# Mutating a minibinder against a Gordonia acyl dehydratase

The target was an acyl dehydratase from Gordonia, possibly a single domain of the full protein. Its binding site was a surface of strands and loops, bordered by part of a helix. The starting binder was a 74-residue miniprotein. All structures and effects on binding described here came from computer prediction, not from laboratory measurement.

Target sequence: MEKLYGDVVRSGDVHRLGEYAVTAESIIDFAKQWDPQWFHVDEAAADDGPFGGLIASGIQTLAIFQRLAVPAVFDRLHVLCGKEIEGVRFLRPVRPGTVVTGTMTTTTVRPETDKRRVLVAYDVELIDQYDEAVLVAVMSVYVRLP

Starting binder: MEERIREFEKLIDPDRSQTPKQIDRVMRVLQFGPEAQAGADSSELEAFLAANAKKEKYTKEEVLALAREFLALQ

This is the structural model for those sequences.
Amino acid sequence: MEKLYGDVVRSGDVHRLGEYAVTAESIIDFAKQWDPQWFHVDEAAADDGPFGGLIASGIQTLAIFQRLAVPAVFDRLHVLCGKEIEGVRFLRPVRPGTVVTGTMTTTTVRPETDKRRVLVAYDVELIDQYDEAVLVAVMSVYVRLP
Amino acid sequence: MEERIREFEKLIDPDRSQTPKQIDRVMRVLQFGPEAQAGADSSELEAFLAANAKKEKYTKEEVLALAREFLALQ
Repeated sequence: MEKLYGDVVRSGDVHRLGEYAVTAESIIDFAKQWDPQWFHVDEAAADDGPFGGLIASGIQTLAIFQRLAVPAVFDRLHVLCGKEIEGVRFLRPVRPGTVVTGTMTTTTVRPETDKRRVLVAYDVELIDQYDEAVLVAVMSVYVRLP
Repeated sequence: MEERIREFEKLIDPDRSQTPKQIDRVMRVLQFGPEAQAGADSSELEAFLAANAKKEKYTKEEVLALAREFLALQ
């Protein structure tokens, strides 16, 4: 697979992500390792809790973004490294049965020619299968120049 | 068929209706599994929905009926 250099990246490009179907098992498995709050691990207790059922950790939702972003965007580019994930907002609970998808919209394309790289930033929007936003953020990476 | 429909059913909220576009999104999971890539070839699904999903809104039972119909064509 031939990767693209940063000089072909254009502000305003919209990249559609794939789909990720979230299960209760995946929520519990993630949370036991990374965010073991009771409403992320104990389904029965969560049913009586403030969210009315099990919900995914917000960190898991961000991880799902990255998992979808790699084949959709990052594997197609000569990515040097990530720079920042900024302004992460958790807008709606992600529950068992949620299907996560979304878009990445290229906003900043800033060449740093002396370093042979381009700073590329994306507006990230994740939505559920009912078009309701679950997460927004800004993701930036450095991409190599030829 | 019935096992795949049972798993698919978990993606559909009985209290919400869905548009054809939203049905396409969940049925891509049915077709490709829980992790469907953006580039996956869904032309057969798109053609099916264009022919069979002409209403603006569908109930859960109607979406399940479409899913069964699609799987029967496979």

Every mutation was made in the binder. Each mutant was compared with the parent, the best design up to that point, and its mutations were discarded unless it became the new parent.

## Lys10 to Arg and Ala38 to Tyr

Lys10, in the first helix, grazed the target's Gly97, while Ala38, in a loop, rested against the target's Leu17. With both replaced, predicted affinity was much lower. Arg10 stayed as marginal as the lysine, but Tyr38 left Leu17 for the target's Arg16 and Ala72. The ring may have been too bulky for the alanine's place, although neither mutation was tested alone.

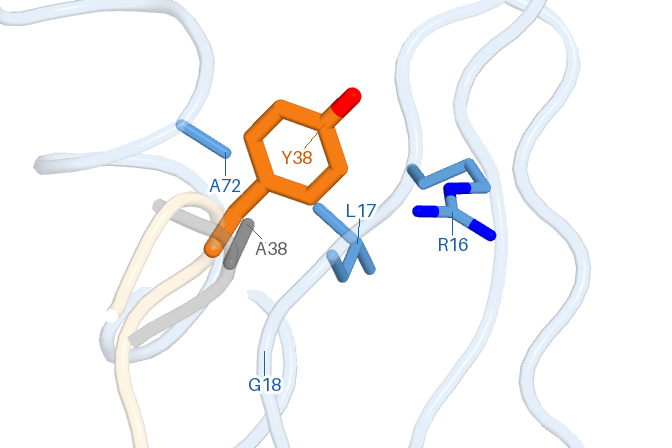
Ala38 to Tyr beside target Arg16, Leu17, Gly18 and Ala72, with the old side chain gray, the new one orange and target residues blue. These views use one predicted model apiece and draw its polar contacts as dashes; only those that persist from model to model count as bonds in the text.

## Glu7 to Ala

Glu7, in the first helix, had no lasting contact with the target. Trimming it was predicted to impair binding. Ala7 made no contact either, so the interface offered no explanation.

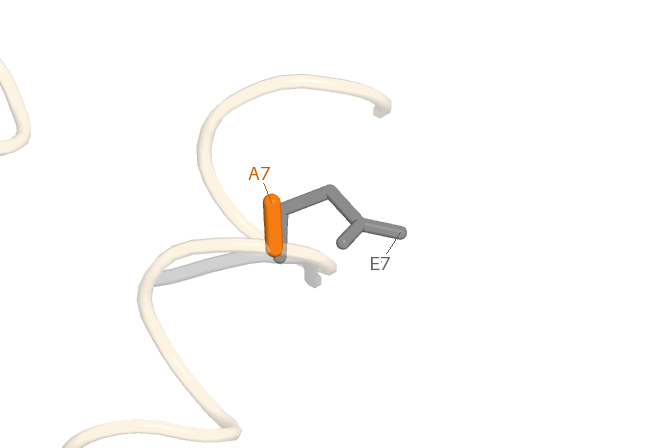
Glu7 to Ala, with no target residue near enough to draw.

## Glu35 to Leu and Ala36 to Leu

In the loop after the second helix, Glu35 lay against the target's Tyr20 and formed a salt bridge with its Arg67. Ala36 made a backbone-to-backbone hydrogen bond with the target's Glu19. The double mutant was less likely to bind, by the model.

Leu35 touched both of the glutamate's partners without the salt bridge, and Leu36 kept the backbone bond while pressing against Glu19. Either the lost charge pair or a greasy side chain beside an acid could have been responsible.

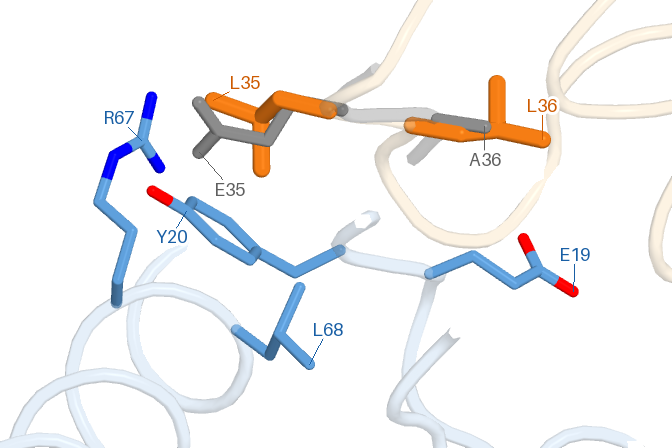
Glu35 to Leu and Ala36 to Leu, with target Glu19, Tyr20, Arg67 and Leu68.

## Arg16 to Met

The binder's Arg16, in the loop between the first two helices, leaned on the target's Tyr130 and formed a salt bridge with its Glu132. Methionine was predicted to impair binding severely. It preserved the tyrosine contact but could not pair with the acid, which suggested that the positive charge was the valuable part.

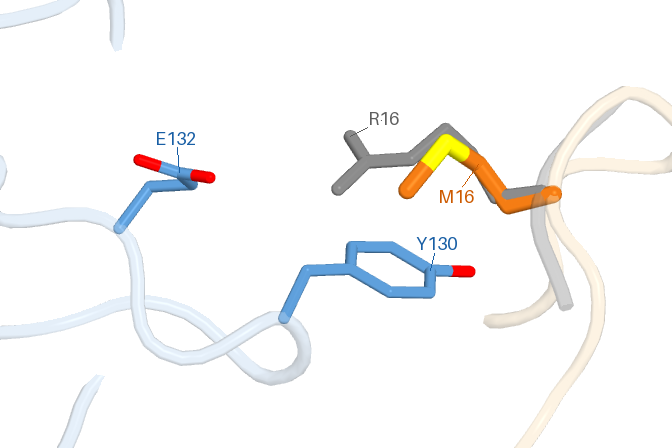
Arg16 to Met, with target Tyr130 and Glu132.

## Arg28 to Tyr and Glu35 to Gln

Arg28, in the second helix, formed a salt bridge with the target's Glu19, as Glu35 did with the target's Arg67. Predicted affinity fell sharply when both were changed. Tyr28 still touched Glu19, and Gln35 met the target's Tyr20 and hydrogen-bonded to Arg67. These neutral contacts were probably poor substitutes for the charge pairs, though the cost could not be divided between the mutations.

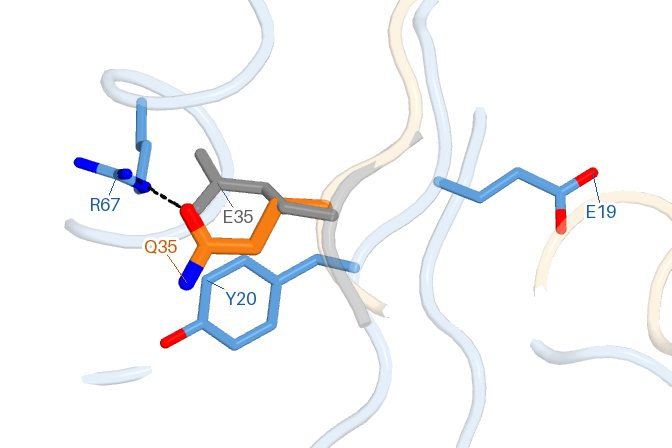
Glu35 to Gln, with target Glu19, Tyr20 and Arg67.

## Gln31 to Lys

Gln31, in the second helix, did not consistently reach the target. Lysine left predicted affinity about the same and also found no partner. Elsewhere, the binder's Lys21 gained a salt bridge to the target's Asp131 while Gln22 lost its hydrogen bond to that acid. The same exchange had appeared in earlier mutants, so it was a poor guide to outcome.

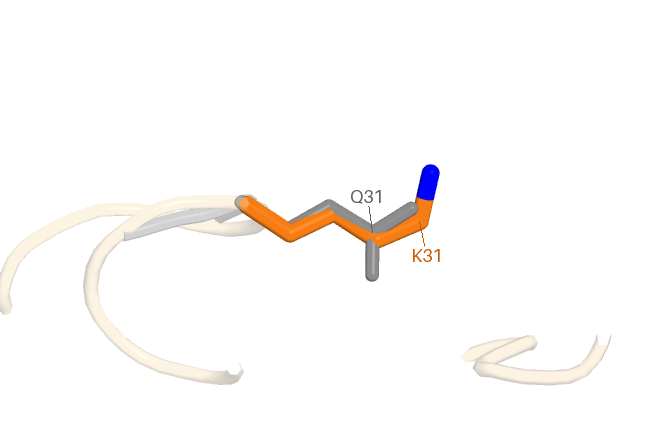
Gln31 to Lys, with no target residue within drawing range.

## Arg16 to Ile and Glu35 to Phe

These loop residues held salt bridges to the target's Glu132 and Arg67, respectively. The mutant was far less likely to bind, by the model, which could not place it reliably on the target. Losing the charge at position 16 may have been enough, given the methionine result, so phenylalanine's effect remained unknown.

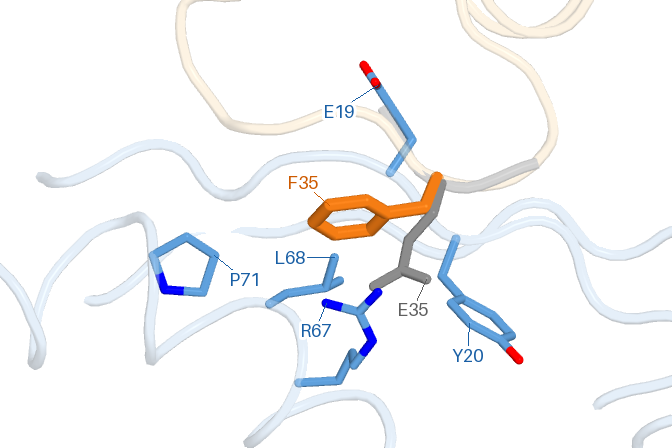
Glu35 to Phe, with target Glu19, Tyr20, Arg67, Leu68 and Pro71.

## Val29 to Ala

Val29, in the second helix, sat against the target's Ala21 and Val99. Shortening it made predicted affinity much lower and left the binder's position uncertain. Valine probably fitted this small hydrophobic patch closely, whereas alanine would have left a gap.

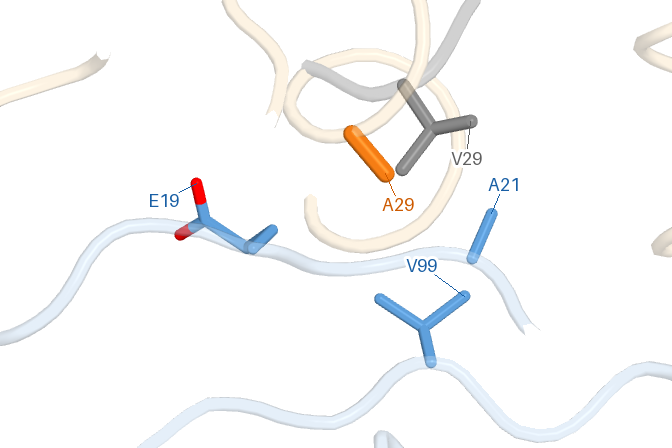
Val29 to Ala, with target Glu19, Ala21 and Val99.

## Glu35 to Thr

Glu35, which spanned the target's Tyr20 and Arg67, was now changed alone. Threonine was predicted to impair binding. It retained Tyr20 but lost Arg67 entirely, suggesting that some contact with the arginine mattered.

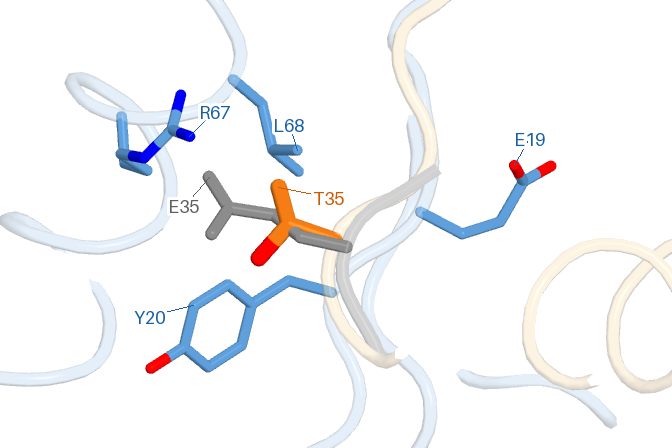
Glu35 to Thr, with target Glu19, Tyr20, Arg67 and Leu68.

## Asp13 to Glu and Gln22 to Ser

Asp13, in a loop, touched the target's Tyr130 and made a backbone hydrogen bond to it. Gln22, in the second helix, touched the same tyrosine and hydrogen-bonded to the target's Asp131. Predicted affinity was essentially unchanged.

Glu13 preserved the aspartate's interactions, as might be expected when the hydrogen bond involves backbone. Ser22 kept Tyr130 but lost Asp131, which the binder's Lys21 picked up, perhaps in compensation.

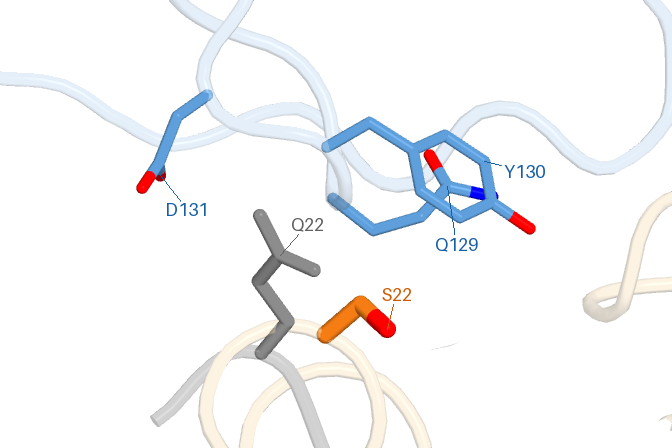
Gln22 to Ser, with target Gln129, Tyr130 and Asp131.

## Val29 to Phe and Glu35 to Gln

Val29 covered the target's Ala21 and Val99, and Glu35 paired with its Arg67. Together these mutations were predicted to impair binding greatly, and no dependable bound arrangement emerged. Phenylalanine may have overfilled a space that alanine underfilled, but the glutamine could also have contributed.

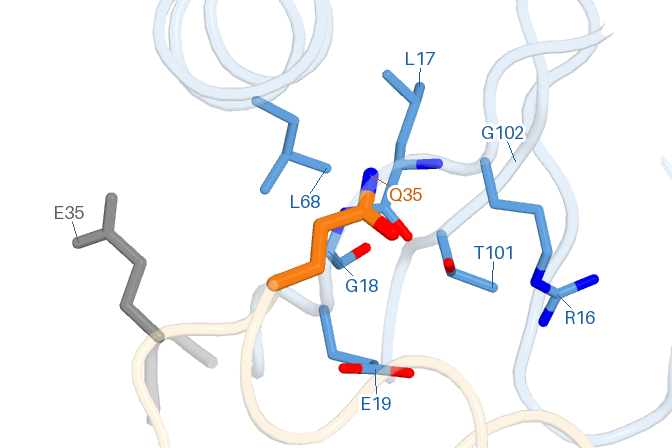
Glu35 to Gln, with the mutant laid onto the parent's pose near target Arg16, Leu17, Gly18, Glu19, Leu68 and Thr101.

## Gln18 to Met

Gln18, in the loop before the second helix, rested on the target's Tyr130. With methionine, predicted affinity was higher, and this mutant became the parent. Met18 kept the tyrosine contact and also reached the target's Gln129. A flexible, nonpolar side chain probably covered this surface better than an amide, which is costly to strip of water.

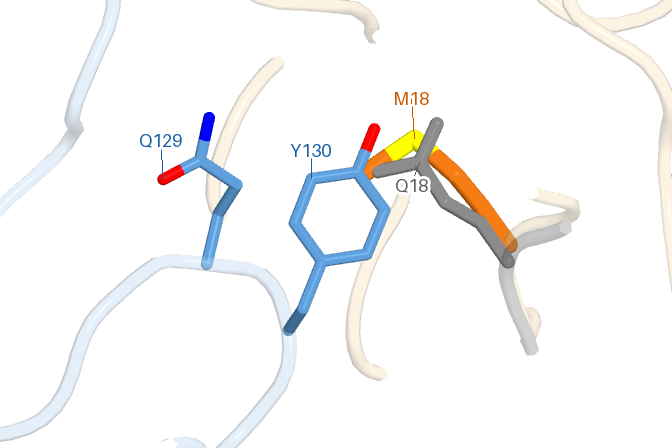
Gln18 to Met, with target Gln129 and Tyr130.

## Arg16 to Ile and Met18 to Trp

Both binder residues touched the target's Tyr130, with Arg16 also bridging to its Glu132 and Met18 meeting its Gln129. By the model, this mutant was much less likely to bind.

Trp18 kept the methionine's partners and Ile16 stayed on Tyr130, but the salt bridge vanished and the binder's Gln22 left the tyrosine. As before, the missing charge was a plausible cause, so tryptophan could not be judged separately.

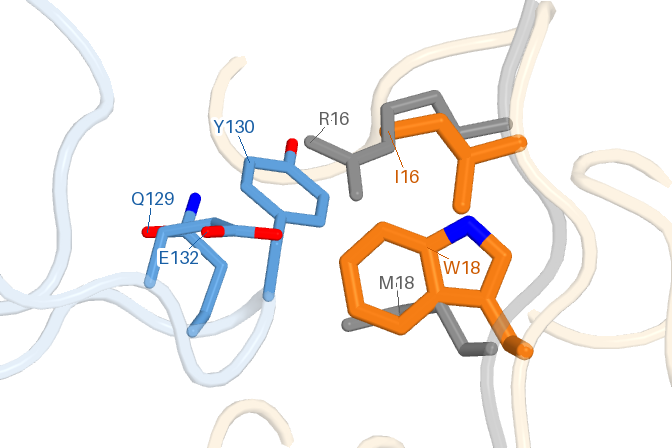
Met18 to Trp and Arg16 to Ile, with target Gln129, Tyr130 and Glu132.

## Arg28 to Tyr

Arg28, the salt-bridge partner of the target's Glu19, was this time mutated alone. Predicted affinity was lower. Tyr28 touched Glu19 without pairing with its charge. The binder's Arg25 gained contacts, but Val29 lost the target's Ala21 and Glu35 sat less closely against its Arg67. The salt bridge may therefore have helped to seat neighboring residues.

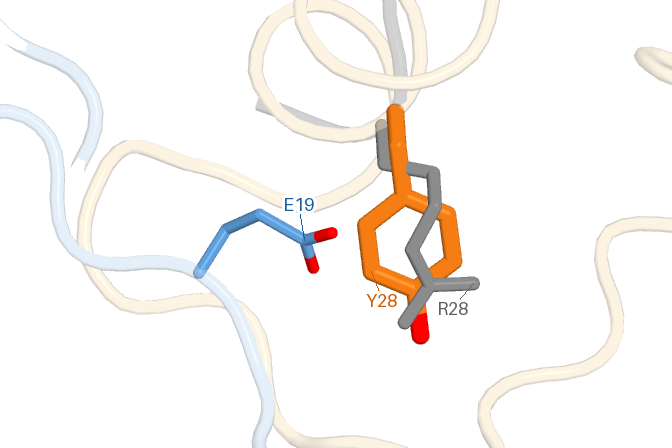
Arg28 to Tyr, with target Glu19.

## Glu35 to Asp

Glu35 lay across the target's Tyr20 and paired with its Arg67. Shortening it to aspartate made no appreciable difference to predicted binding. Asp35 kept those contacts, salt bridge included, so either length of acid apparently served.

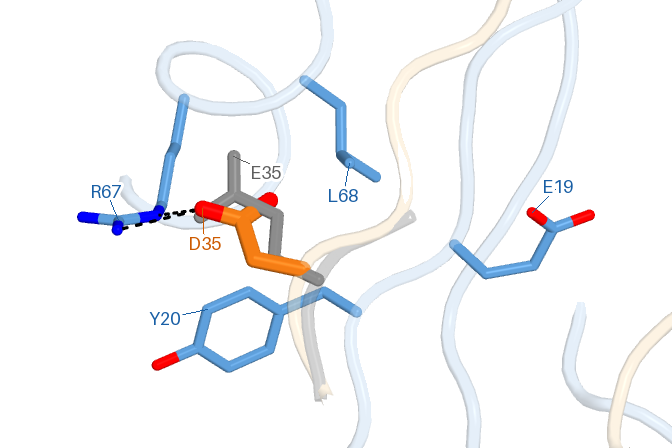
Glu35 to Asp, with target Glu19, Tyr20, Arg67 and Leu68.

## Asp24 to Gly and Glu35 to Ile

Asp24, in the second helix, had no regular partner on the target, while Glu35 engaged the target's Tyr20 and Arg67. The pair of mutations was predicted to improve binding, and both passed into the new parent.

Gly24 made no contact. Ile35 lay against Tyr20 and Arg67 without a salt bridge, and the binder's Ala38 gained the target's Ala72. Isoleucine may have suited the aromatic ring and the arginine's hydrocarbon stem, but neither mutation was isolated. Leucine had touched the same residues in a mutant with lower predicted affinity, so hydrophobicity at position 35 was no guarantee.

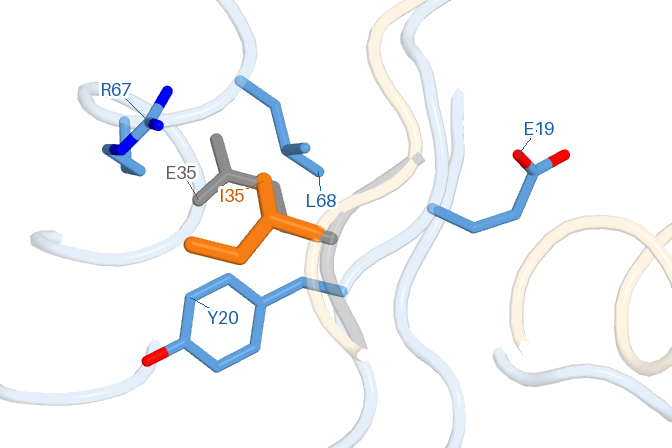
Glu35 to Ile, with target Glu19, Tyr20, Arg67 and Leu68.

## Ser17 to Thr

Ser17, in a binder loop, only brushed the target's Tyr130. With threonine the design was about as likely to bind, by the model, and the parent was kept. Thr17 was equally peripheral, so its extra methyl group probably had little to touch.

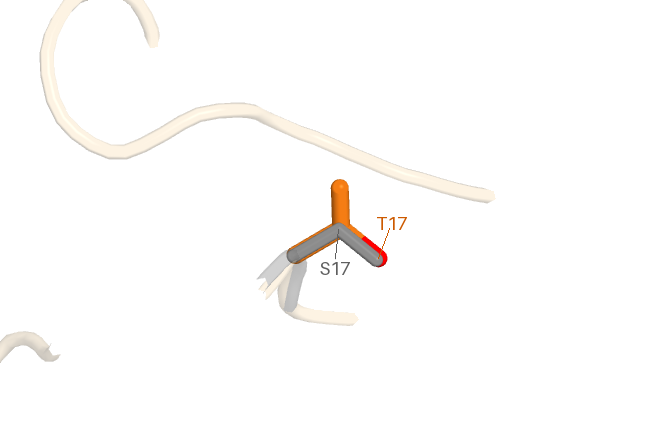
Ser17 to Thr, with no target residue close enough to show.

## The resulting design

The best design carried Gln18 to Met, Asp24 to Gly and Glu35 to Ile. Its predicted affinity was much higher than the starting binder's, and its interface was modelled with confidence.

Final binder: MEERIREFEKLIDPDRSMTPKQIGRVMRVLQFGPIAQAGADSSELEAFLAANAKKEKYTKEEVLALAREFLALQ

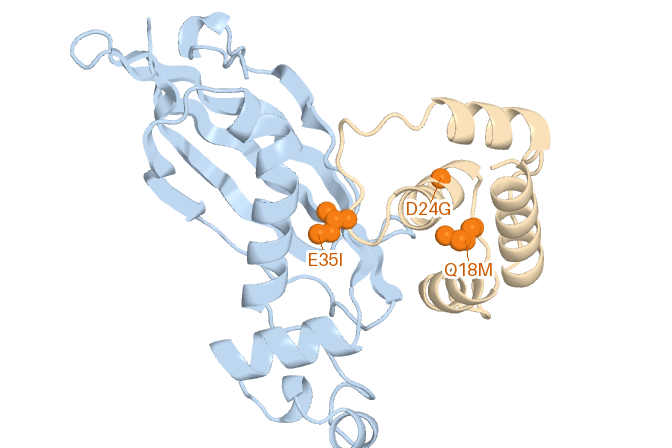
The final complex, with the target pale blue, the binder pale orange and the mutated side chains as orange spheres.

## What this target wanted from a binder

The predictions favored positive charges facing the target's acids: binder Arg16 against Glu132 and Arg28 against Glu19. Every neutral replacement tried at these positions came with lower predicted affinity. The binder's Arg25 also paired with the target's Asp131, although it was never mutated.

They also favored nonpolar side chains of moderate size: valine at binder position 29 against the target's Ala21 and Val99, and methionine at 18 against its Gln129 and Tyr130. Position 35 did best with a side chain reaching both Tyr20 and Arg67 of the target, either an acid or, alongside Gly24, isoleucine. Backbone hydrogen bonds from binder Leu11, Asp13, Pro34 and Ala36 to target Gln129, Tyr130, Ala21 and Glu19, respectively, were present in both the starting and final models.

The changes to avoid, by the model, were neutralizing binder Arg16 or Arg28, shrinking Val29, placing threonine at 35 and trimming Glu7, despite its lack of contacts. New aromatic rings appeared only in mutants with lower predicted affinity, though mostly alongside other mutations. Positions 17 and 31, and 13 and 22 together, tolerated the substitutions tried with no predicted gain.